# Side-chain swaps in an antibody against a TACK group nuclease domain

The target is the Phage-Barnase-EndoU-ColicinE5/D-RelE like nuclease 2 domain-containing protein from the TACK group.

Target (residues unprefixed): MPFVFETAAYDGKIIRLTETQWLHVVFFHPELEGEQKKMKEVLENPEIVVRGATEDTKICYKFYPSTPVASKYLAVVVKVLDREGFIVTSYFTEGVRRGEVLWRKTAS

Starting Fv (heavy chain H:, light chain L:, each numbered sequentially): VH: EVQLVESGGGLVQPGGSLRLSCAASGFTFSKYIMTWVRQAPGKGLEWVSYIIKSESLAYYADSVKGRFTISRDNSKNTLYLQMNSLRAEDTAVYYCARLVTTRSSKYFDVWGQGTLVTVSS VL: DIQMTQSPSSLSASVGDRVTITCQASQDIGNGLNWYQQKPGKAPKLLIYDASKLQTGVPSRFSGSGSGTDFTFTISSLQPEDIATYYCQQFGTLPLTFGQGTKVEIK

Here is the predicted structure of the unmutated complex.
């Protein structure tokens, strides 16, 4: 399975973006084409991580002052498996989803 | 004026190959996902493939995967479809189309006139 | 793959009639549906996107409605230039799929 990238996330898990999922992300969120370095950065150094729509998904967020759209947060949705994870989708958004906080950057 | 013009269609025998081209003008070609859609004579529309803006990756319908290759040259404002191992069921008018993508919308707003590919002995 | 089923396959109507075409998706696609018009010998032309939004330059007699799995396309008063085949197309998931088309003729 070819990958666009893989990286060790903030929690040490290896997270991968497949070519098939990248095609899906760009099709549904075209403003992300060319932003895969930011997606990688969000996984490595998020500001906040919340539970996703299912118990095995989480959403990593990071604020960016300059983006191709009005929304300044980049969300990266990850499906978590035992020792690894995969990006499900990604999008720019105006704020962090309300819900269970799984992790937050130290300063609080 | 925004235009797409297909070329390269013709008669080819089963097992043969053909390369289609689509010349784009009147818009910034490199900013759009581009696609091929085909229509067999007297039949409906069938999506074939799309290619992302950066020339790097493409998605294919199962019916053509492994036989067809979509490509683009952003410096020449041209989309291509390389068709190999052609079969009778590939006989169709082939359209190139521009995909408009917004936050919530995806649609084919500009189509070429089509080029006919006939696969027959 | 999502199958798109249009009804009817063809119809005949008089100028001025209200024409209704339906499209059913095999799975929920939200509002991820477009309508295209194809006149004989011509390329398809976008009329309606996101189920109900009218493309620029398209006459207001054309409209669309619906969400989820059931969608409707309406010509409020059929005109002679509306002779065409009409296609729905979903973009709720990949691969992209079209309905089989509805041929509209004048009596």
């Amino acid at each position: 399975m070819p990958f666009v990238f893989e990286t060790a996330a903030y929690d040490g898990k290896i997270i991968r973006l497949t070519e098939t999922q990248w095609l899906h992300v760009v099709f549904f969120h075209p403003e992300l084409e060319g932003e895969q370095k930011k997606m990688k950065e969000v996984l490595e150094n998020p500001e906040i991580v919340v539970r996703g729509a299912t118990e095995d998904t989480k959403i990593c967020y990071k604020f960016y002052p300059s983006t191709p759209v009005a929304s300044k947060y980049l969300a990266v949705v990850v499906k978590v498996l035992d020792r690894e994870g995969f990006i499900v989708t990604s999008y720019f958004t105006e704020g962090v989803r309300r819900g269970e906080v799984l992790w937050r950057k130290t300063a609080s | 004026e925004v235009q797409l013009v297909e070329s390269g269609g013709g008669l080819v025998q089963p097992g043969g190959s053909l390369r289609l081209s689509c010349a784009a003008s009147g818009f910034t070609f490199s900013k759009y996902i581009m696609t091929w859609v085909r229509q067999a004579p007297g039949k409906g529309l069938e999506w074939v493939s799309y290619i992302i803006k950066s020339e790097s990756l493409a998605y294919y319908a199962d019916s053509v995967k492994g036989r067809f290759t979509i490509s683009r040259d952003n410096s020449k404002n041209t989309l291509y479809l390389q068709m190999n191992s052609l079969r009778a069921e590939d006989t169709a008018v082939y359209y190139c189309a521009r995909l408009v993508t917004t936050r919530s919308s995806k649609y084919f707003d500009v189509w070429g006139q089509g080029t006919l590919v006939t696969v027959s002995s | 793959d999502i199958q798109m089923t249009q009804s009817p396959s063809s119809l005949s109507a008089s100028v001025g009639d209200r024409v209704t075409i339906t499209c059913q998706a095999s799975q929920d696609i939200g509002n991820g549906l477009n309508w295209y018009q194809q006149k004989p010998g011509k390329a398809p032309k976008l009329l309606i996107y996101d189920a109900s939004k009218l493309q620029t330059g398209v006459p207001s007699r054309f409209s669309g409605s619906g969400s989820g799995t059931d969608f409707t396309f309406t010509i409020s008063s059929l005109q002679p230039e509306d002779i065409a085949t009409y296609y729905c197309q979903q973009f709720g998931t990949l691969p992209l799929t079209f309905g089989q088309g509805t041929k509209v003729e004048i009596k």

All structures and binding changes here are computed predictions, not laboratory measurements.

## Step 1: CDR-H1 and H2

Under H:p.Ile33Trp and H:p.Ile52Leu, predicted affinity goes up sharply. H:Ile33 only grazes Val26 and Phe27, whereas the larger tryptophan packs against both and hydrogen-bonds to Glu33. H:Leu52 trades Val26 for Leu23. Elsewhere, three hydrogen bonds disappear, but H:Arg103 gains a salt bridge to Glu31 and H:Lys106 bonds to Phe27's backbone. Both swaps share the credit and enter the incumbent, the best design so far.

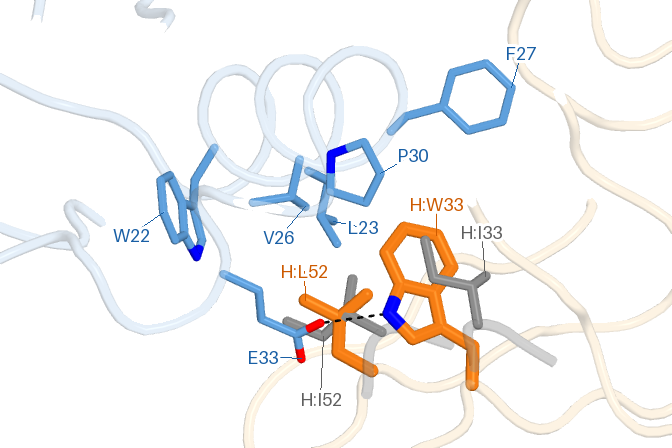
H:p.Ile33Trp and H:p.Ile52Leu, old side chains gray and new orange, with the target's Leu23, Val26, Phe27 and Glu33 in blue. The close-ups each come from a single predicted structure, whose polar contacts are dashed; the text follows the consensus of the predictions, so the two can differ.

## Step 2: CDR-H2 and H3

Predicted consequence of H:p.Leu52Trp, H:p.Leu57Trp and H:p.Thr101Met: weakened binding. H:Trp52 adds Trp22 and Val26, H:Trp57 exchanges Leu23 for Val4, and H:Met101 reaches Phe27 and Pro30. The wider contact does not explain the loss, though two nearby tryptophans may crowd each other. The incumbent stays.

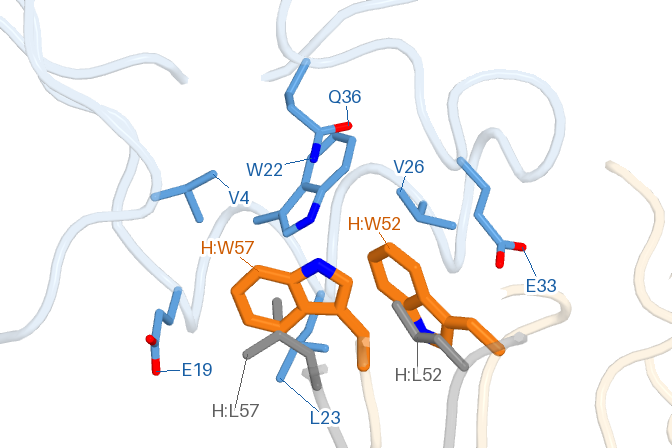
H:p.Leu52Trp and H:p.Leu57Trp with Val4, Trp22, Leu23 and Val26.

## Step 3: CDR-H2 and L3

For H:p.Tyr59Phe, L:p.Thr93Ser and L:p.Leu96Trp, the modelled effect is strongly unfavorable for binding. In the incumbent, H:Tyr59 rests on Leu23 and L:Leu96 on Phe27, while L:Thr93 is peripheral. The variant cannot be placed reliably on the target, so its contacts are unknown, and it is discarded.

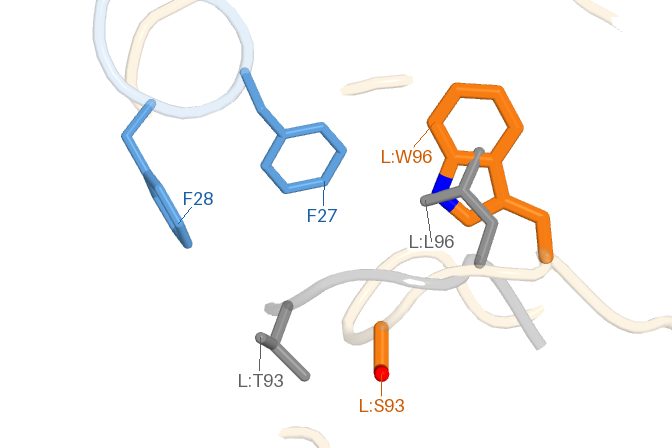
L:p.Leu96Trp and L:p.Thr93Ser with Phe27 and Phe28.

## Step 4: CDR-H3

Under H:p.Thr101Asn, predicted affinity goes up. Threonine only brushes Pro30; asparagine packs against it and hydrogen-bonds to Phe27's backbone. Its amide probably reaches a backbone group that the shorter threonine cannot. H:Tyr50 also regains a backbone bond to Leu23 lost in step 1. The swap is kept.

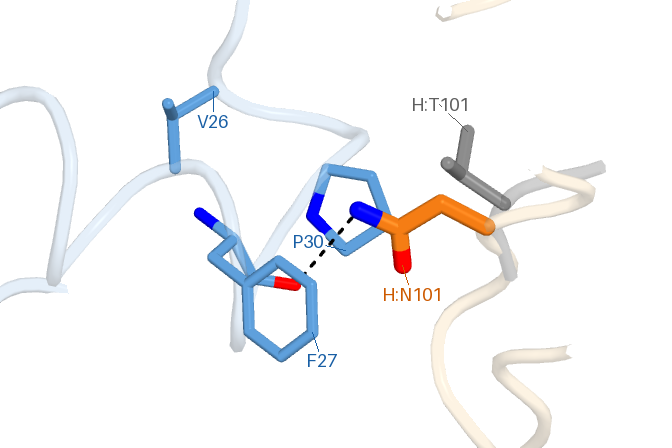
H:p.Thr101Asn with Val26, Phe27 and Pro30.

## Step 5: CDR-H2

Computed consequence of H:p.Leu52Ile and H:p.Lys53Arg: weakened binding. H:Ile52 keeps Glu33 but lets go of Leu23 and Val26. H:Arg53 retains lysine's contacts and adds a salt bridge to Glu33, so a new charge pair does not guarantee improvement. Neither swap is kept.

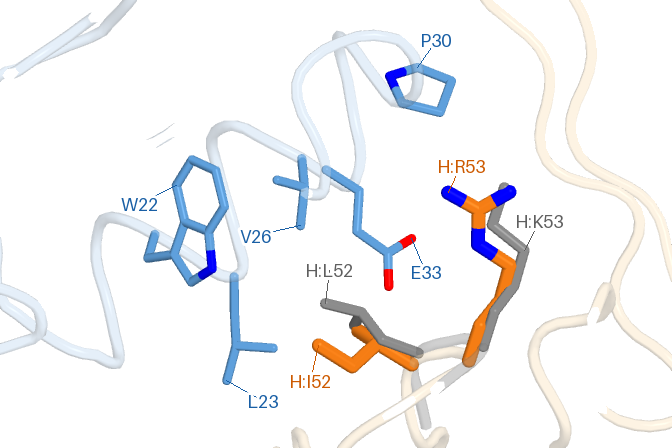
H:p.Leu52Ile and H:p.Lys53Arg with Leu23, Val26 and Glu33.

## Step 6: CDR-H3, L1 and L3

For H:p.Arg103Ile, L:p.Asn31Ile and L:p.Thr93Ala, the predicted effect is about neutral for binding. H:Ile103 still touches Glu31 but lacks arginine's salt bridge there and its bond to Phe92's backbone, suggesting that these contribute little. Both light-chain positions have little or no contact before or after. The incumbent stands.

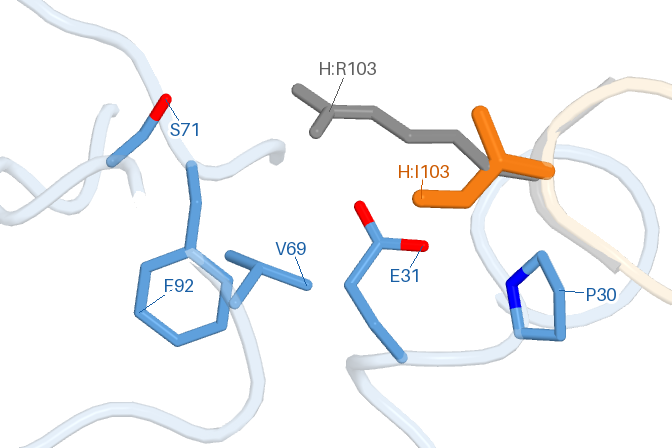
H:p.Arg103Ile with Glu31 and Phe92.

## Step 7: CDR-H2 and H3

Under H:p.Tyr50Leu and H:p.Thr102Ser, modelled affinity goes down. H:Tyr50 packs against Phe27 and bonds to Leu23's backbone; leucine does neither, and H:Asn101 loses its bond too. H:Ser102 grazes Pro30 just as threonine does, making the missing tyrosine the likelier cause. Both swaps are dropped.

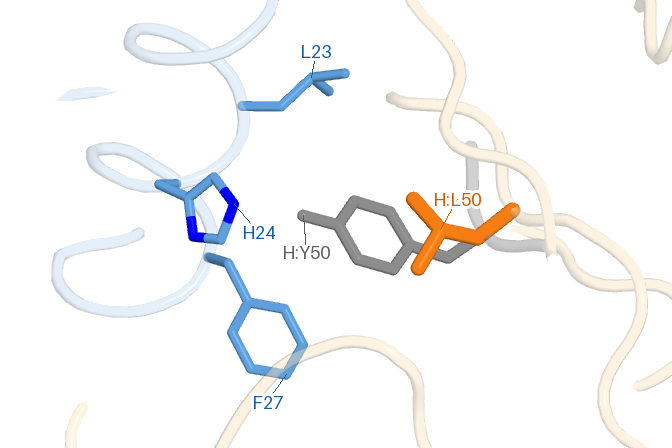
H:p.Tyr50Leu with Leu23, His24 and Phe27.

## Step 8: CDR-H2

Expected consequence of H:p.Leu57Tyr: weakened binding. Leucine lies against Glu19 and Leu23, while tyrosine reaches Val4 and Trp22 instead. Despite new backbone bonds elsewhere, H:Tyr50 loses Leu23 and Phe27, and H:Leu52 loses Leu23. The ring seems to fit poorly with these neighbors, and the incumbent remains.

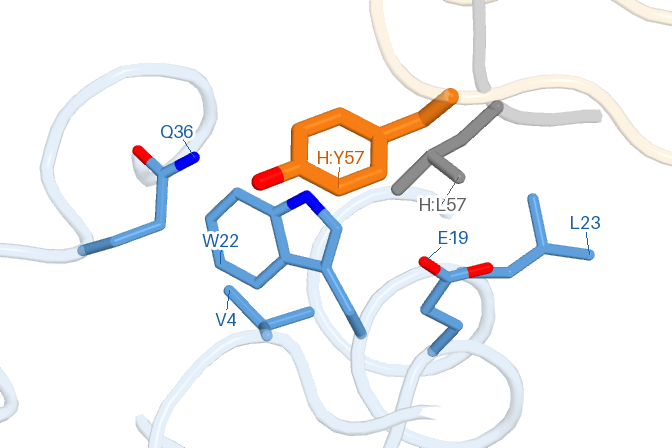
H:p.Leu57Tyr with Val4, Glu19, Trp22 and Leu23.

## Step 9: CDR-H2 and L3

For H:p.Leu52Ile and L:p.Phe91Tyr, the computed effect is roughly neutral for binding. H:Ile52 again keeps only Glu33, and either ring at L:91 merely skims Phe27 and Phe28. Isoleucine thus looks tolerable, which casts suspicion on H:Arg53 in step 5. The incumbent is unchanged.

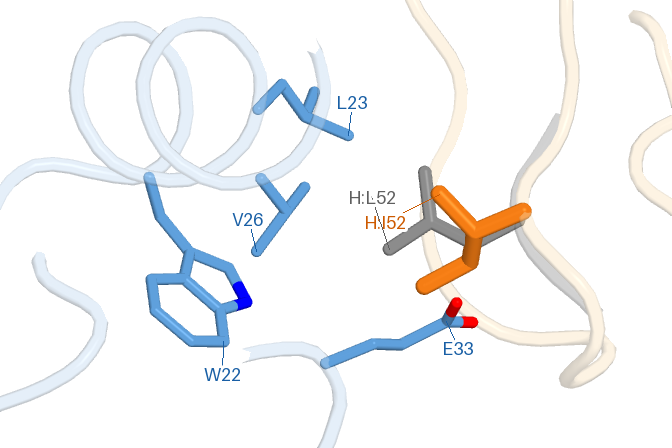
H:p.Leu52Ile with Leu23, Val26 and Glu33.

## Step 10: CDR-H2 and H3

Under H:p.Tyr50Leu and H:p.Arg103Pro, predicted affinity goes down. H:Leu50 again forfeits the Phe27 packing and Leu23 bond, while H:Pro103 leaves Glu31 and Phe92 for Pro30. Since step 6 tolerates losing arginine, the tyrosine is the stronger suspect, although proline may also constrain the loop. Neither swap stays.

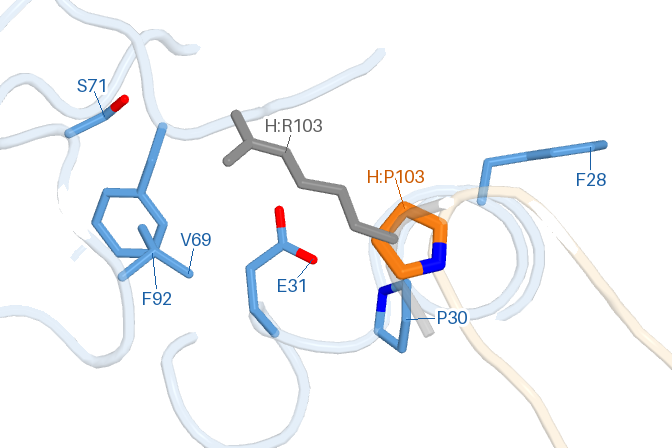
H:p.Arg103Pro with Pro30, Glu31 and Phe92.

## Step 11: CDR-H2

Modelled consequence of H:p.Leu52Lys: greatly weakened binding. Lysine preserves the packing against Leu23 and Val26 and forms a salt bridge with Glu33, but H:Trp33 and H:Lys53 lose their hydrogen bonds to that glutamate. The new charge probably displaces better partners while sitting in greasy surroundings. The swap is rejected.

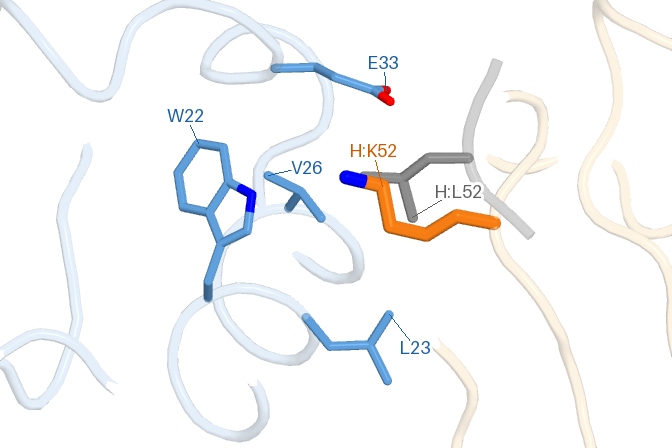
H:p.Leu52Lys with Leu23, Val26 and Glu33.

## Step 12: CDR-H2 and L3

For H:p.Lys53Arg, H:p.Ala58Ile and L:p.Gly92Ala, the predicted effect is strongly unfavorable for binding. H:Arg53 trades a backbone bond to Glu33 for a salt bridge, H:Ile58 loses a faint Leu23 contact, and L:Ala92 still grazes Phe28. H:Tyr50 disengages from Leu23 and Phe27, hinting that added bulk shifts the loop. The incumbent holds.

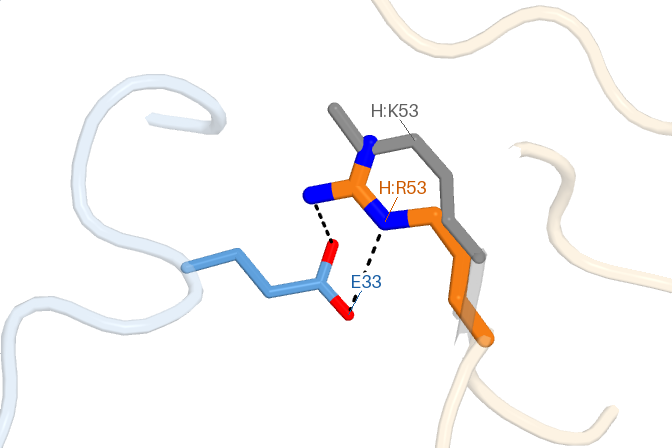
H:p.Lys53Arg with Glu33.

## Step 13: CDR-H2

Under H:p.Tyr50Phe, H:p.Leu52Ile and H:p.Leu57Tyr, computed affinity goes up. H:Phe50 gives up the Leu23 bond but keeps a ring against Phe27, and H:Ile52 withdraws to Glu33. H:Tyr57 now adds Val4 and Trp22 without surrendering Glu19 and Leu23. The same tyrosine loses alone in step 8, so its changed neighbors plausibly make room for it. All three join the incumbent.

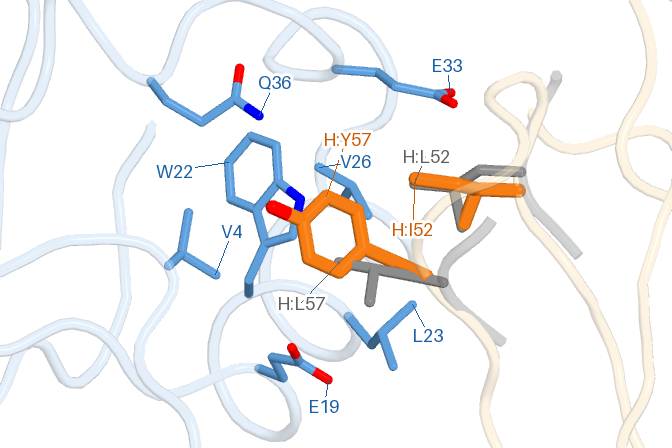
H:p.Leu57Tyr and H:p.Leu52Ile with Val4, Glu19, Trp22, Leu23 and Glu33.

## Step 14: CDR-H2 and H3

Predicted consequence of H:p.Phe50Pro, H:p.Arg103Lys and H:p.Lys106Arg: greatly weakened binding. H:Pro50 loses Phe27 and H:Lys103 loses the Glu31 salt bridge, although H:Arg106 adds a bond to Phe28's backbone. Proline removes the aromatic ring and may distort its strand, but its share is not isolated. All three are dropped.

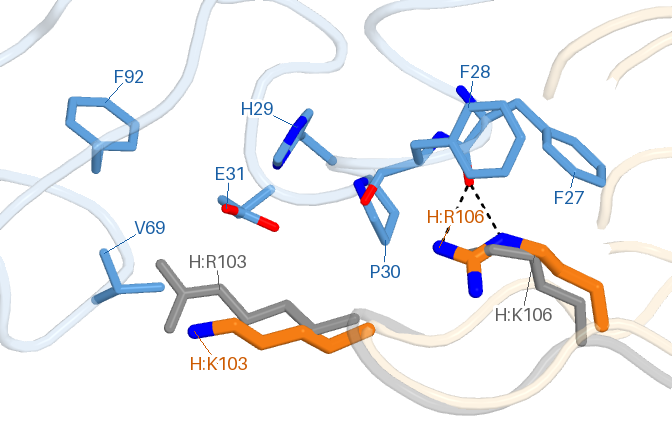
H:p.Lys106Arg and H:p.Arg103Lys with Phe27, Phe28 and Glu31.

## Step 15: CDR-H2, H3 and L3

For H:p.Ser54Ile, H:p.Leu99Phe and L:p.Phe91Leu, the modelled effect is favorable for binding. Two glancing contacts become firm: H:Ile54 packs against Glu33 and bonds to it through its own backbone, and H:Phe99 settles against Phe27. L:Leu91 remains marginal. The larger heavy-chain residues may fill spare space, and the trio is carried forward together.

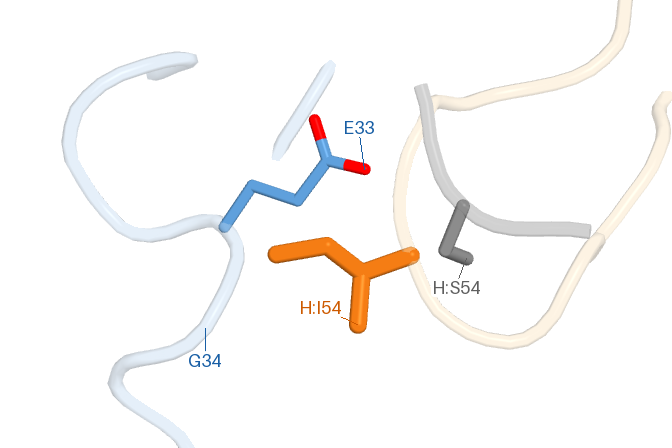
H:p.Ser54Ile with Glu33 and Gly34.

## Step 16: CDR-H2 and L3

Under H:p.Ile52Thr, H:p.Tyr59Arg and L:p.Leu96Ile, expected affinity goes down. H:Ile52 by now packs against Val26 and Glu33, and threonine replaces this with a hydrogen bond to Glu33. H:Arg59 retains Leu23, and L:Ile96 retains Phe27. Extra polarity beside a hydrophobic surface may be the cost. The incumbent stays.

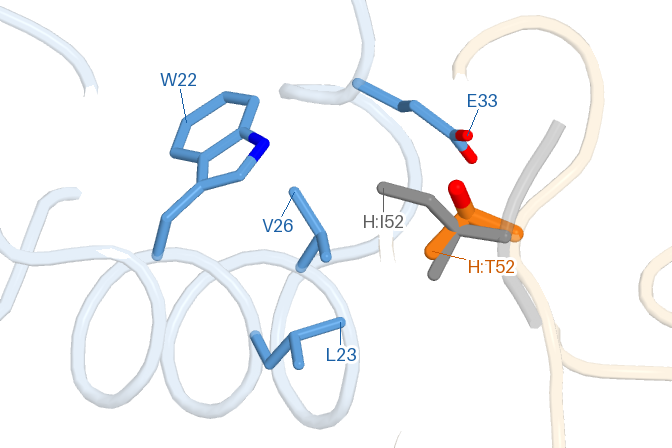
H:p.Ile52Thr with Val26 and Glu33.

## Step 17: CDR-H2 and L3

Computed consequence of H:p.Ala58Val and L:p.Leu91Glu: greatly weakened binding. Before and after, these positions only brush Leu23 and Phe27 respectively, and the sole loss is H:Arg103's contact with Val69, so the contacts explain little. A partly buried charge at L:91 or crowding at H:58 could be responsible. Both swaps are rejected.

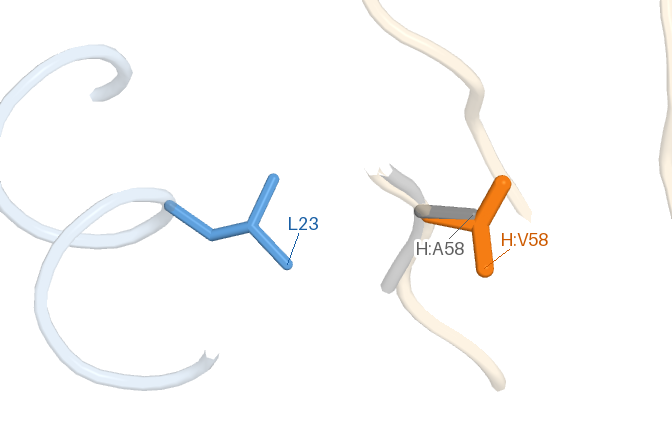
H:p.Ala58Val with Leu23.

## Step 18: CDR-H2, H3 and L3

For H:p.Ile52Val, H:p.Lys106Phe and L:p.Gly92Asn, the predicted effect is strongly unfavorable for binding. In the incumbent, H:Ile52 touches Val26 and Glu33, H:Lys106 bonds to Phe27's backbone, and L:Gly92 skims Phe28. A phenylalanine side chain cannot make such a bond, but no dependable structure emerges to show the cause. The variant is discarded.

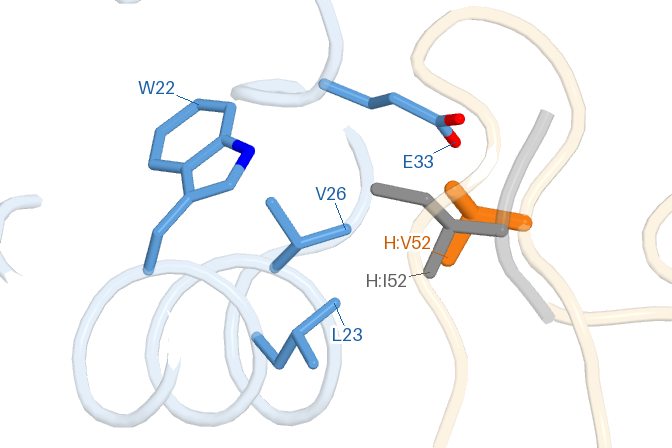
H:p.Ile52Val with Val26 and Glu33.

## The resulting design

The best design overall is the incumbent from step 15, predicted to bind far better than the start, with a confidently modelled interface. It carries H:p.Ile33Trp, H:p.Tyr50Phe, H:p.Ser54Ile, H:p.Leu57Tyr, H:p.Leu99Phe, H:p.Thr101Asn and L:p.Phe91Leu, while H:52 is back to isoleucine.

Final Fv: VH: EVQLVESGGGLVQPGGSLRLSCAASGFTFSKYWMTWVRQAPGKGLEWVSFIIKIESYAYYADSVKGRFTISRDNSKNTLYLQMNSLRAEDTAVYYCARFVNTRSSKYFDVWGQGTLVTVSS VL: DIQMTQSPSSLSASVGDRVTITCQASQDIGNGLNWYQQKPGKAPKLLIYDASKLQTGVPSRFSGSGSGTDFTFTISSLQPEDIATYYCQQLGTLPLTFGQGTKVEIK

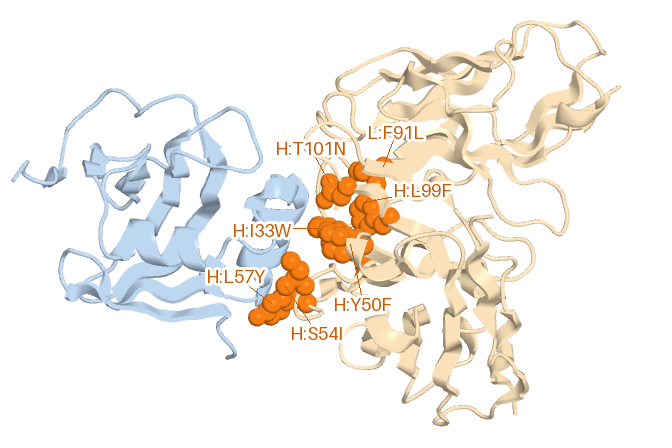
The whole final complex, target pale blue and binder pale orange, with side chains that differ from the start as orange spheres.

## What this target wants

The predictions favor hydrophobic cover for the target's helical face. H:Trp33, H:Phe50 and H:Phe99 surround Phe27 with aromatic rings, supported by L:Leu94 and L:Leu96. H:Tyr59 and H:Tyr57 cover Leu23, the latter succeeding only alongside H:Phe50 and H:Ile52.

They also favor well-placed hydrogen bonds. H:Asn101, the only gain shown by a lone swap, joins H:Lys106 at Phe27's backbone. Glu33 is held by H:Trp33 and the backbones of H:Lys53 and H:Ile54, plus a salt bridge from H:Lys53. The bridge from H:Arg103 to Glu31 appears dispensable.

Leucine or isoleucine suits H:52, where lysine is clearly disfavored. Grouped swaps argue, less directly, against losing the aromatic ring at H:50, putting arginine at H:53, enlarging H:Ala58, replacing H:Lys106 or placing glutamate at L:91.